# Fitting a nanobody to a dioxygenase LigB subunit

Let's begin with an arginine. It sat in a target loop, where the starting nanobody surrounded it with acidic and aromatic side chains. Our target was the catalytic LigB subunit of an aromatic ring-opening dioxygenase from Pseudonocardiaceae. Every structure and binding outcome here was computed, and none was measured at the bench.

Here is the target: MIDRVALVPQPPLLVPELVPGVLRETSAVREAAEEAVRWLRGGAGTWLAVGPGDGESCGHYEPWRHGSFVGYGADVRVSLADRDGAVPGDAAADLPLPVLMTGWLRARAGVAEARVEVVDAGSAPEECARVGRRLGRCAERIGLLVLGDGSTRHGQRAPGGPDERAAGFDEMVAAALAEVDVEALGSLDTAEAAELGASGRAPWQVAAGMARSRAVGDAEDDRKWRGEMLYSGAPFGVGYHVAIWERV

And the starting nanobody: QVQLQESGGGLVQAGGSLRLSCAASGSSLGIWLAGWYRQAPGKEREFVATIFNDGDTYYADSVKGRFTISRDNAKNTVYLQMNSLKPEDTAVYYCAVGLEGSGSGGLGFQYWGQGTQVTVSS

Predicted structure:
């Protein structure tokens, strides 16, 4: 049973050791993400994360997985679960970013274990909704962590180069995340999200499908969700959103 | 396949200067983020300097006023001018870049060089 959702961005810039020169510019989004995941931990001692990937990186990642951010610049080691003893020298550097970020966030929140579903960033909205409905039928008490970035095209600094649609896209996403507007999230266009470099489209549509679903065997479940936006901005030309959803 | 080649390291007396270069090849994409990191023996890799595609720069406190990061977009090359060198600056220096338009949404550095040794004698 999922009663809490945290939706956070996944840039390596959140990890202080990787790009410490921009720590002041990232402090607001990092603090919001940390607040969201501490709140998520308060609802359940185990997480399921959903984040974007492509090709062979897609699939399910079990709690025994461990890795390192060494491919991003520093040997920051992470694991999806608490472990006795380190696994020296063989932490996987090639784990997908959502797996690495989940391990990092899990440890900072003090959550004992997490699992990660890496979904194809190009998955059709109907497929994302089906994945979300499957999660909504889960009877286990788990926190849902949703990883994804907005458009990479906010202005001249943007890594994707400027696109005037980026501002309107991320304004609509921010409003939908804040209000748990599952219809608006479900209507996000796959091609437009790809053109704008928004990696969060598929994970957000999974979350929307979950929020619509009914718990298995609860005939009187009139599930409603309350959302709260903790951060929305584009400090490096990439849209970052931090939100929390609570079932009420 | 993106490759980074650092050059310009070597042995220098305290108070001297060196200029490191890092040339990126193997991609038509431009550099949106570049930086220099260094690692002394037995220590963790530490940040030195970063430059964004709009020219904004950031420096570690230990190098401010002595080091200058710059870039030549036409050559896809990043430089580190190191002045007033101290024995504490002795390290392997690594170049790092993130490319424009790459598929990871502003993820920071994606590619790393092999490193170049800088040794500052007292």

Numbering runs sequentially along each chain, with no antibody scheme. That arginine was target R157, which formed salt bridges with binder D54 and D56 in CDR2. The starting design served as our first lead.

## Trial 1: G105D

G105D, in CDR3, was predicted to be deleterious. The glycine had grazed target D149, T152, V238 and Y240, and with aspartate the binder could not be placed reliably. Added bulk, or a negative charge near D149, may have been responsible.

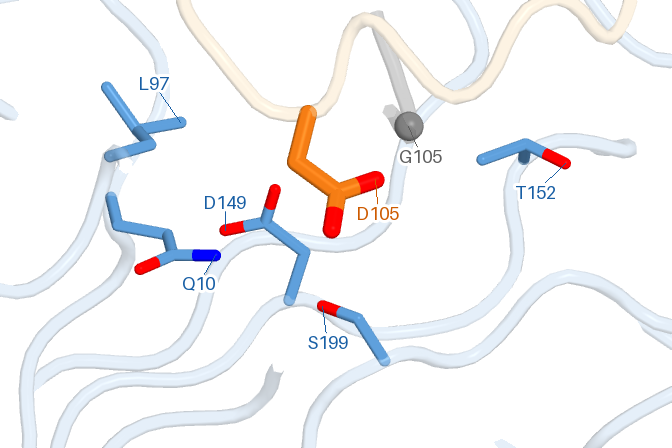
G105D laid onto the earlier pose, with the old side chain gray, the new one orange, and target residues including D149 and T152 blue. These views use one predicted model apiece and draw its polar contacts as dashes; the text goes by what most predictions agree on, which may be fewer bonds.

## Trial 2: F52W

Enlarging a CDR2 ring with F52W was predicted to be deleterious. Phenylalanine had nestled against target V22, R157 and F236, whereas tryptophan left the docking uncertain. Perhaps the larger ring did not fit.

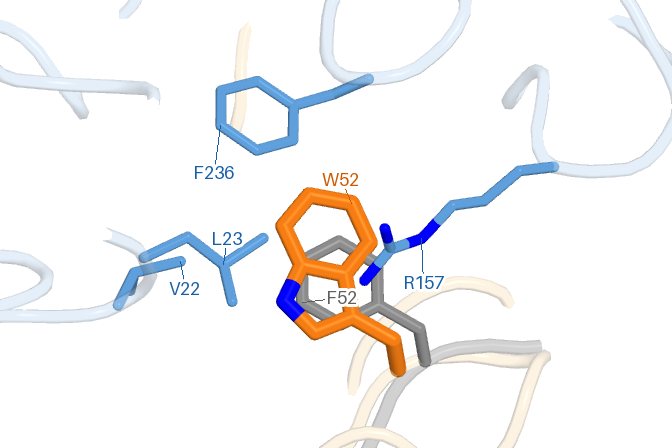
F52W beside target V22, L23, R157 and F236.

## Trial 3: W32A and G101W

Together, W32A in CDR1 and G101W in CDR3 were predicted to be deleterious. Both positions had engaged target P159, W32 by packing and G101 through a hydrogen bond between backbones. No convincing complex emerged, so we cannot apportion the blame.

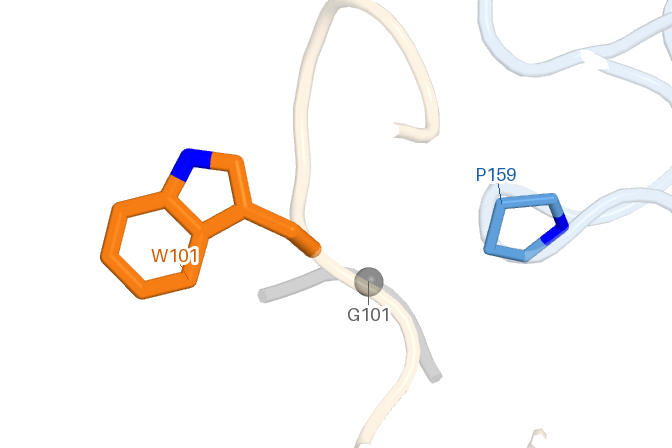
G101W overlaid on the earlier pose near target P159.

## Trial 4: G101N

G101N was predicted to be neutral, and the current lead stayed. This CDR3 position gave up its backbone hydrogen bond to target P159 and leaned on G160 instead, plausibly an even trade.

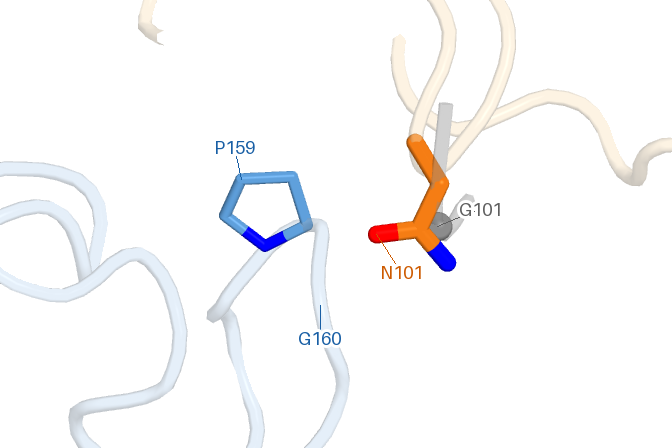
G101N with target P159 and G160.

## Trial 5: Y58Q

Back in CDR2, Y58Q was predicted to be deleterious. Tyrosine had covered target G21, V22 and E25 while hydrogen bonding to E25 and R157. Glutamine can also form hydrogen bonds, yet it yielded no dependable pose, suggesting that the ring's surface or reach mattered.

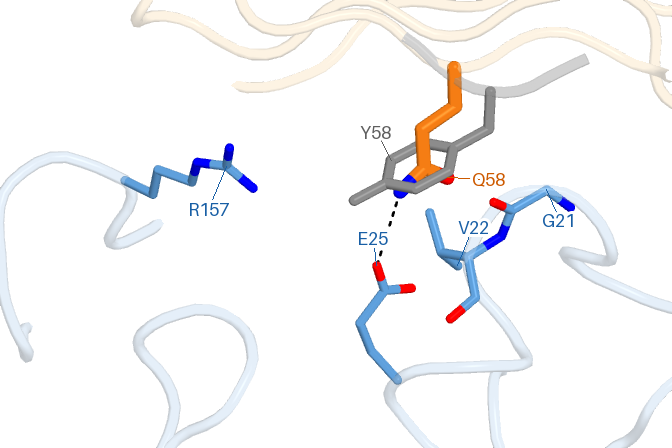
Y58Q among target G21, V22, E25 and R157.

## Trial 6: W32D and G106F

Pairing W32D in CDR1 with G106F in CDR3 was predicted to be deleterious. Binder W32 had rested on target P159, and G106 had skimmed target P11, L13, P159, V238 and Y240. The variant's placement was unclear. A charge beside proline or a ring in cramped surroundings could each explain that.

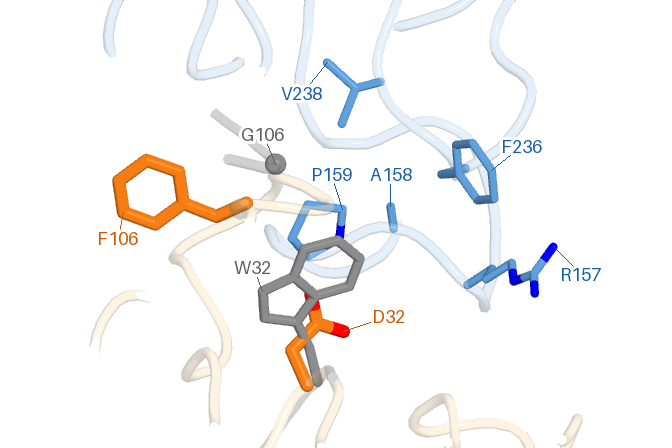
G106F and W32D superimposed on the earlier pose, near target R157, P159, F236 and V238.

## Trial 7: G101W and S104G

The CDR3 mutations G101W and S104G were jointly predicted to be deleterious. In the current lead, G101 bonded to the backbone of target P159, and S104 brushed target D149. Without a trustworthy new pose, the contacts could not explain the result.

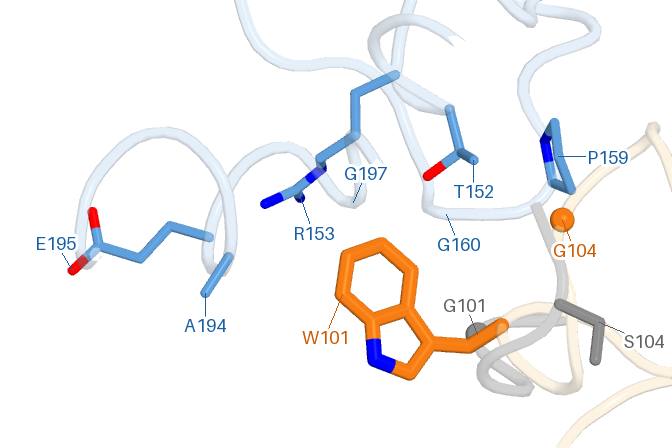
G101W and S104G near target T152, R153, P159 and G160.

## Trial 8: F52I

Swapping a ring for a branched chain, F52I was predicted to be deleterious. The CDR2 packing against target V22, R157 and F236 gave way to an unsettled complex. Since tryptophan had also lost ground, this spot seemed to need phenylalanine's size and flat shape.

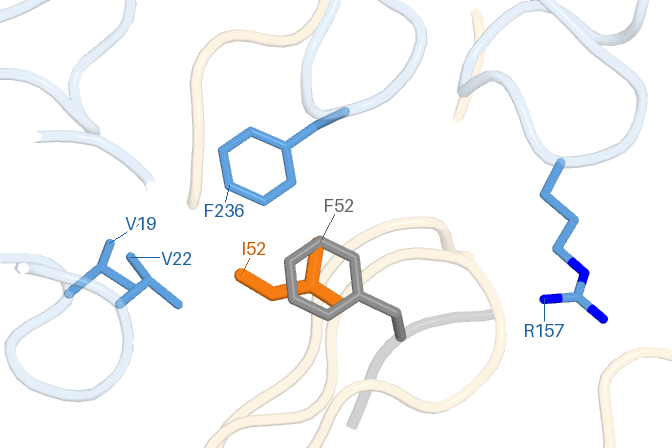
F52I beside target V19, V22, R157 and F236.

## Trial 9: Y58A

Y58A was predicted to be deleterious. Alanine lacked the ring that had lain along target G21, V22 and E25, as well as the hydrogen-bonding hydroxyl, and no clear binding mode remained. As with glutamine, we can infer that this CDR2 position relied on tyrosine's combination of features.

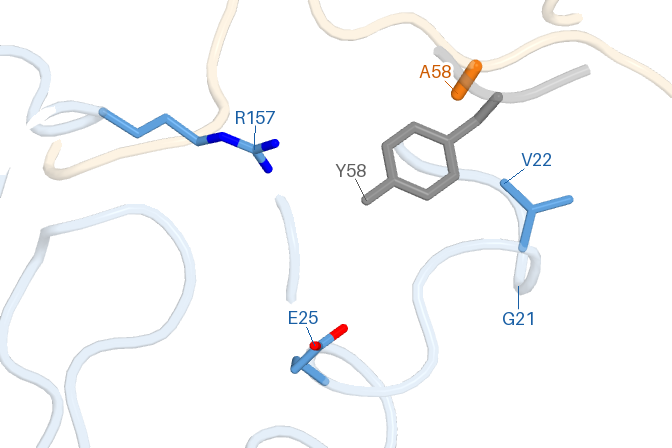
Y58A with target G21, V22, E25 and R157.

## Trial 10: W32A and S104G

Combined, W32A and S104G were predicted to be beneficial, and this variant became the current lead. In CDR1, A32 still packed against target P159. In CDR3, position 104 exchanged a glancing contact with target D149 for a hydrogen bond from its backbone to target Q10.

The pose shifted as well. Binder E100 gained packing on target P159, and binder L107 on target L13 and F236, while the hydrogen bonds from Y58 to target E25 and from G101 to target P159 disappeared. Smaller side chains may have let the loops settle differently, but neither mutation was tested alone.

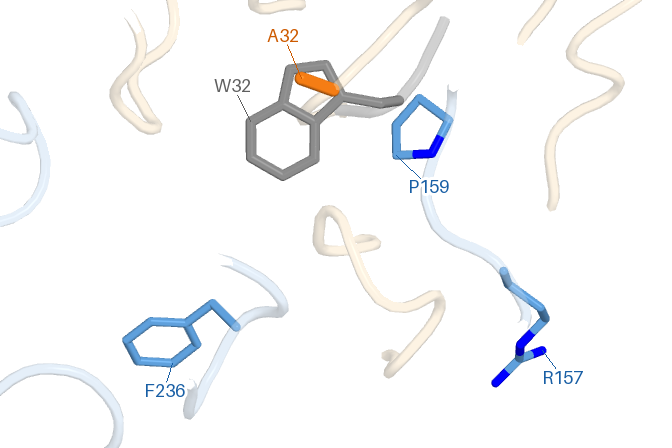
W32A near target R157, P159 and F236.

## Trial 11: G101W

Added to the current lead, G101W was predicted to be strongly deleterious. This CDR3 glycine no longer had a consistent target contact, yet tryptophan left the binder without a credible pose. Lost contacts at this position therefore offered no explanation.

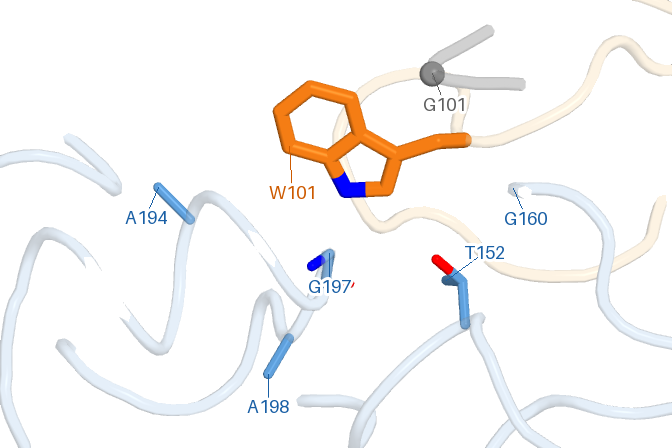
G101W with target T152, G160, A194, G197 and A198.

## Trial 12: G30T

In CDR1, G30T was predicted to be beneficial, and it was carried forward. Glycine had made no lasting contact, while threonine just reached target P159. Elsewhere, binder D54 gained packing against target Q156. So light a touch suggests an indirect effect, perhaps the branched residue steadying its loop.

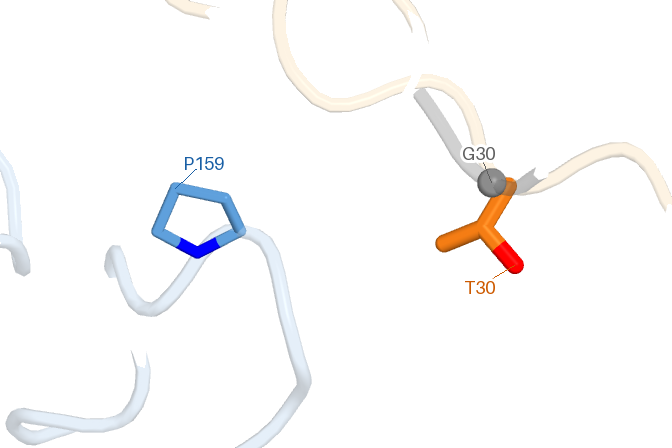
G30T beside target P159.

## Trial 13: G105N and L107I

G105N with L107I, both in CDR3, was predicted to be strongly deleterious. G105 had lightly touched target T152 and P159. L107 had packed against target L13, P159, F236 and V238 and shared a backbone hydrogen bond with L13. The variant could not be docked with confidence. Bulk at 105 or branching near the backbone at 107 might have distorted the loop.

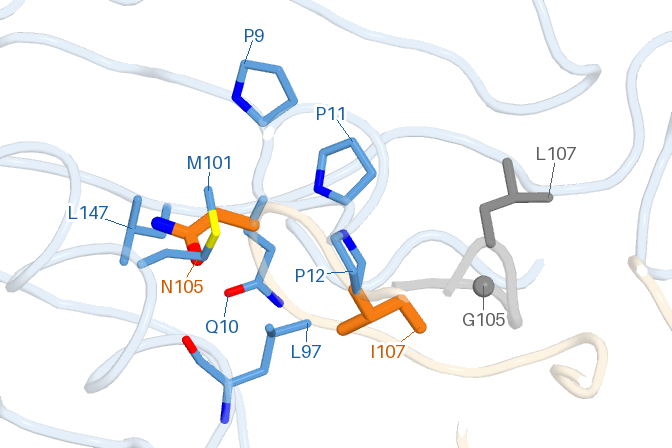
L107I and G105N laid onto the earlier pose, near target Q10, P11, P12 and L97.

## Trial 14: F109G

Removing a CDR3 ring through F109G was predicted to be strongly deleterious. Phenylalanine had pressed against target V19, and with glycine the binding mode became uncertain. The mutation probably cost both a hydrophobic contact and some loop rigidity.

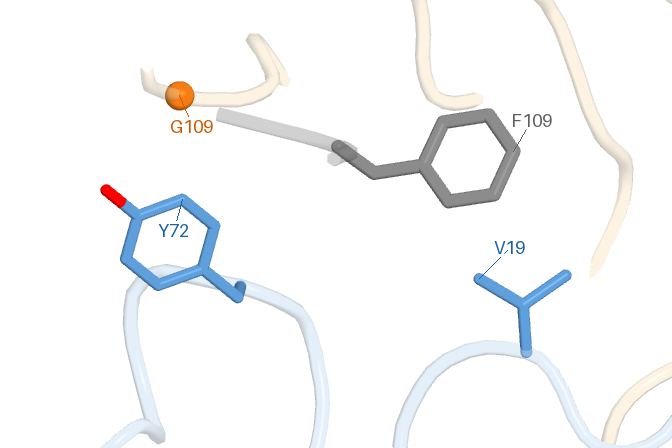
F109G overlaid on the earlier pose, with target V19 and Y72.

## Trial 15: G101W

On the current lead, now carrying T30, A32 and G104, G101W was predicted to be strongly beneficial and was kept. Where glycine had lacked a steady partner, tryptophan packed against target T152, P159 and V238. Binder L107 gave up P159 and V238, and the backbone of binder G105 gained a hydrogen bond to target Q10.

Notice that only G30T separated this variant from trial 11. The ring's value thus depended on a residue in another loop, possibly because T30 favored an arrangement with room for it on this largely nonpolar patch.

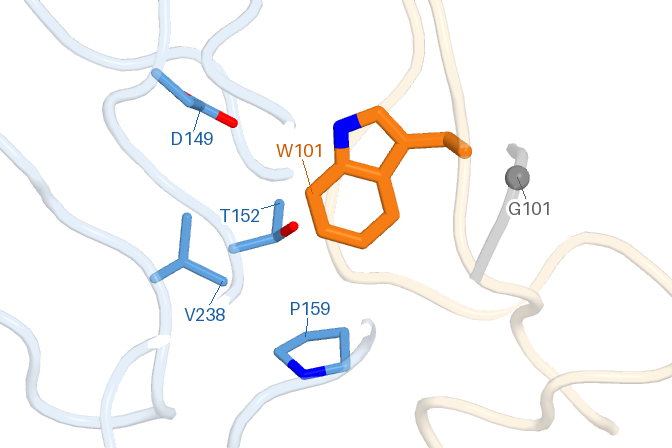
G101W among target D149, T152, P159 and V238.

## Trial 16: N53Q and G104L

N53Q in CDR2 plus G104L in CDR3 was predicted to be strongly deleterious. N53 had packed against target R157 and hydrogen bonded to the backbone of A158, whereas the longer glutamine only grazed R157. Leucine at 104 met target P52, G53 and D54, but the bond to target Q10 was gone.

Packing also vanished between binder F47, F52 and E100 and target V19, R157 and G160, respectively. Either larger side chain may have nudged the binder out of position.

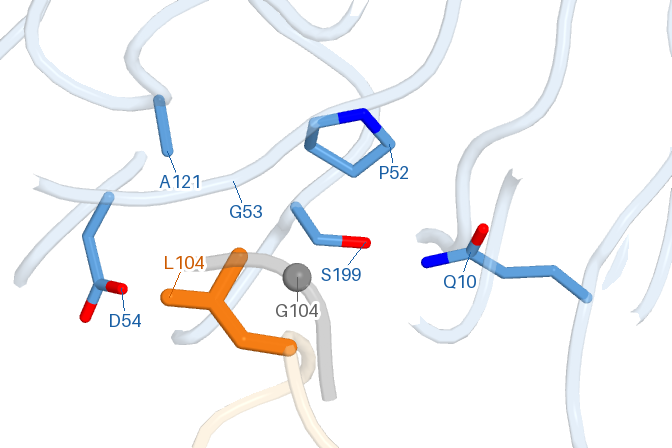
G104L near target Q10, P52, G53 and D54.

## What this target wants

The best design came from trial 15. It carried G30T, W32A, G101W and S104G, had a confidently modelled interface, and was predicted to be far better than the start.

Here is its sequence: QVQLQESGGGLVQAGGSLRLSCAASGSSLTIALAGWYRQAPGKEREFVATIFNDGDTYYADSVKGRFTISRDNAKNTVYLQMNSLKPEDTAVYYCAVGLEWSGGGGLGFQYWGQGTQVTVSS

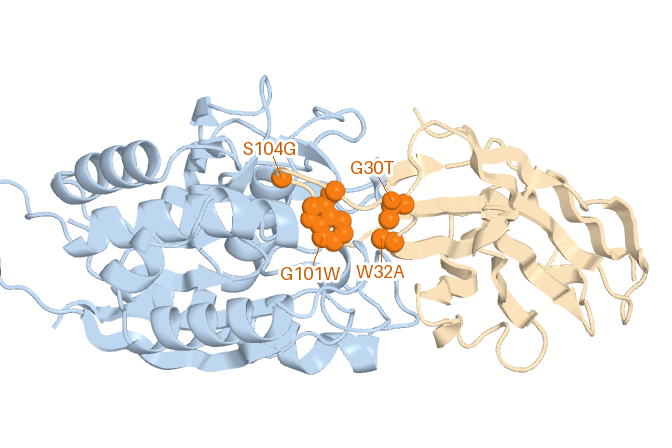
The whole final complex, with the target pale blue, the binder pale orange, and side chains that differ from the start as orange spheres.

So let's return to the arginine. The predictions favored surrounding target R157 with CDR2: aspartates at 54 and 56 for salt bridges, asparagine at 53, phenylalanine at 52 and tyrosine at 58. Framework residues Y37, R45 and W112 added hydrogen bonds to the target backbone, although they, like the aspartates, were never varied.

In CDR3, the predictions favored hydrophobic side chains interspersed with glycines. Binder W101 covered target T152, P159 and V238, L107 met target L13 and F236, and F109 met target V19. Glycines at 104 and 105 offered their backbones to target Q10. In CDR1, the modestly sized T30 and A32 sat by target P159.

The predictions argued against replacing the rings at 52, 58 and 109. Every variant that enlarged a glycine at 104, 105 or 106 also lost ground, though only G105D was tested alone. Finally, they favored tryptophan at 101 only once T30 had joined A32 and G104, so a bulky residue is worth retesting after its surroundings change.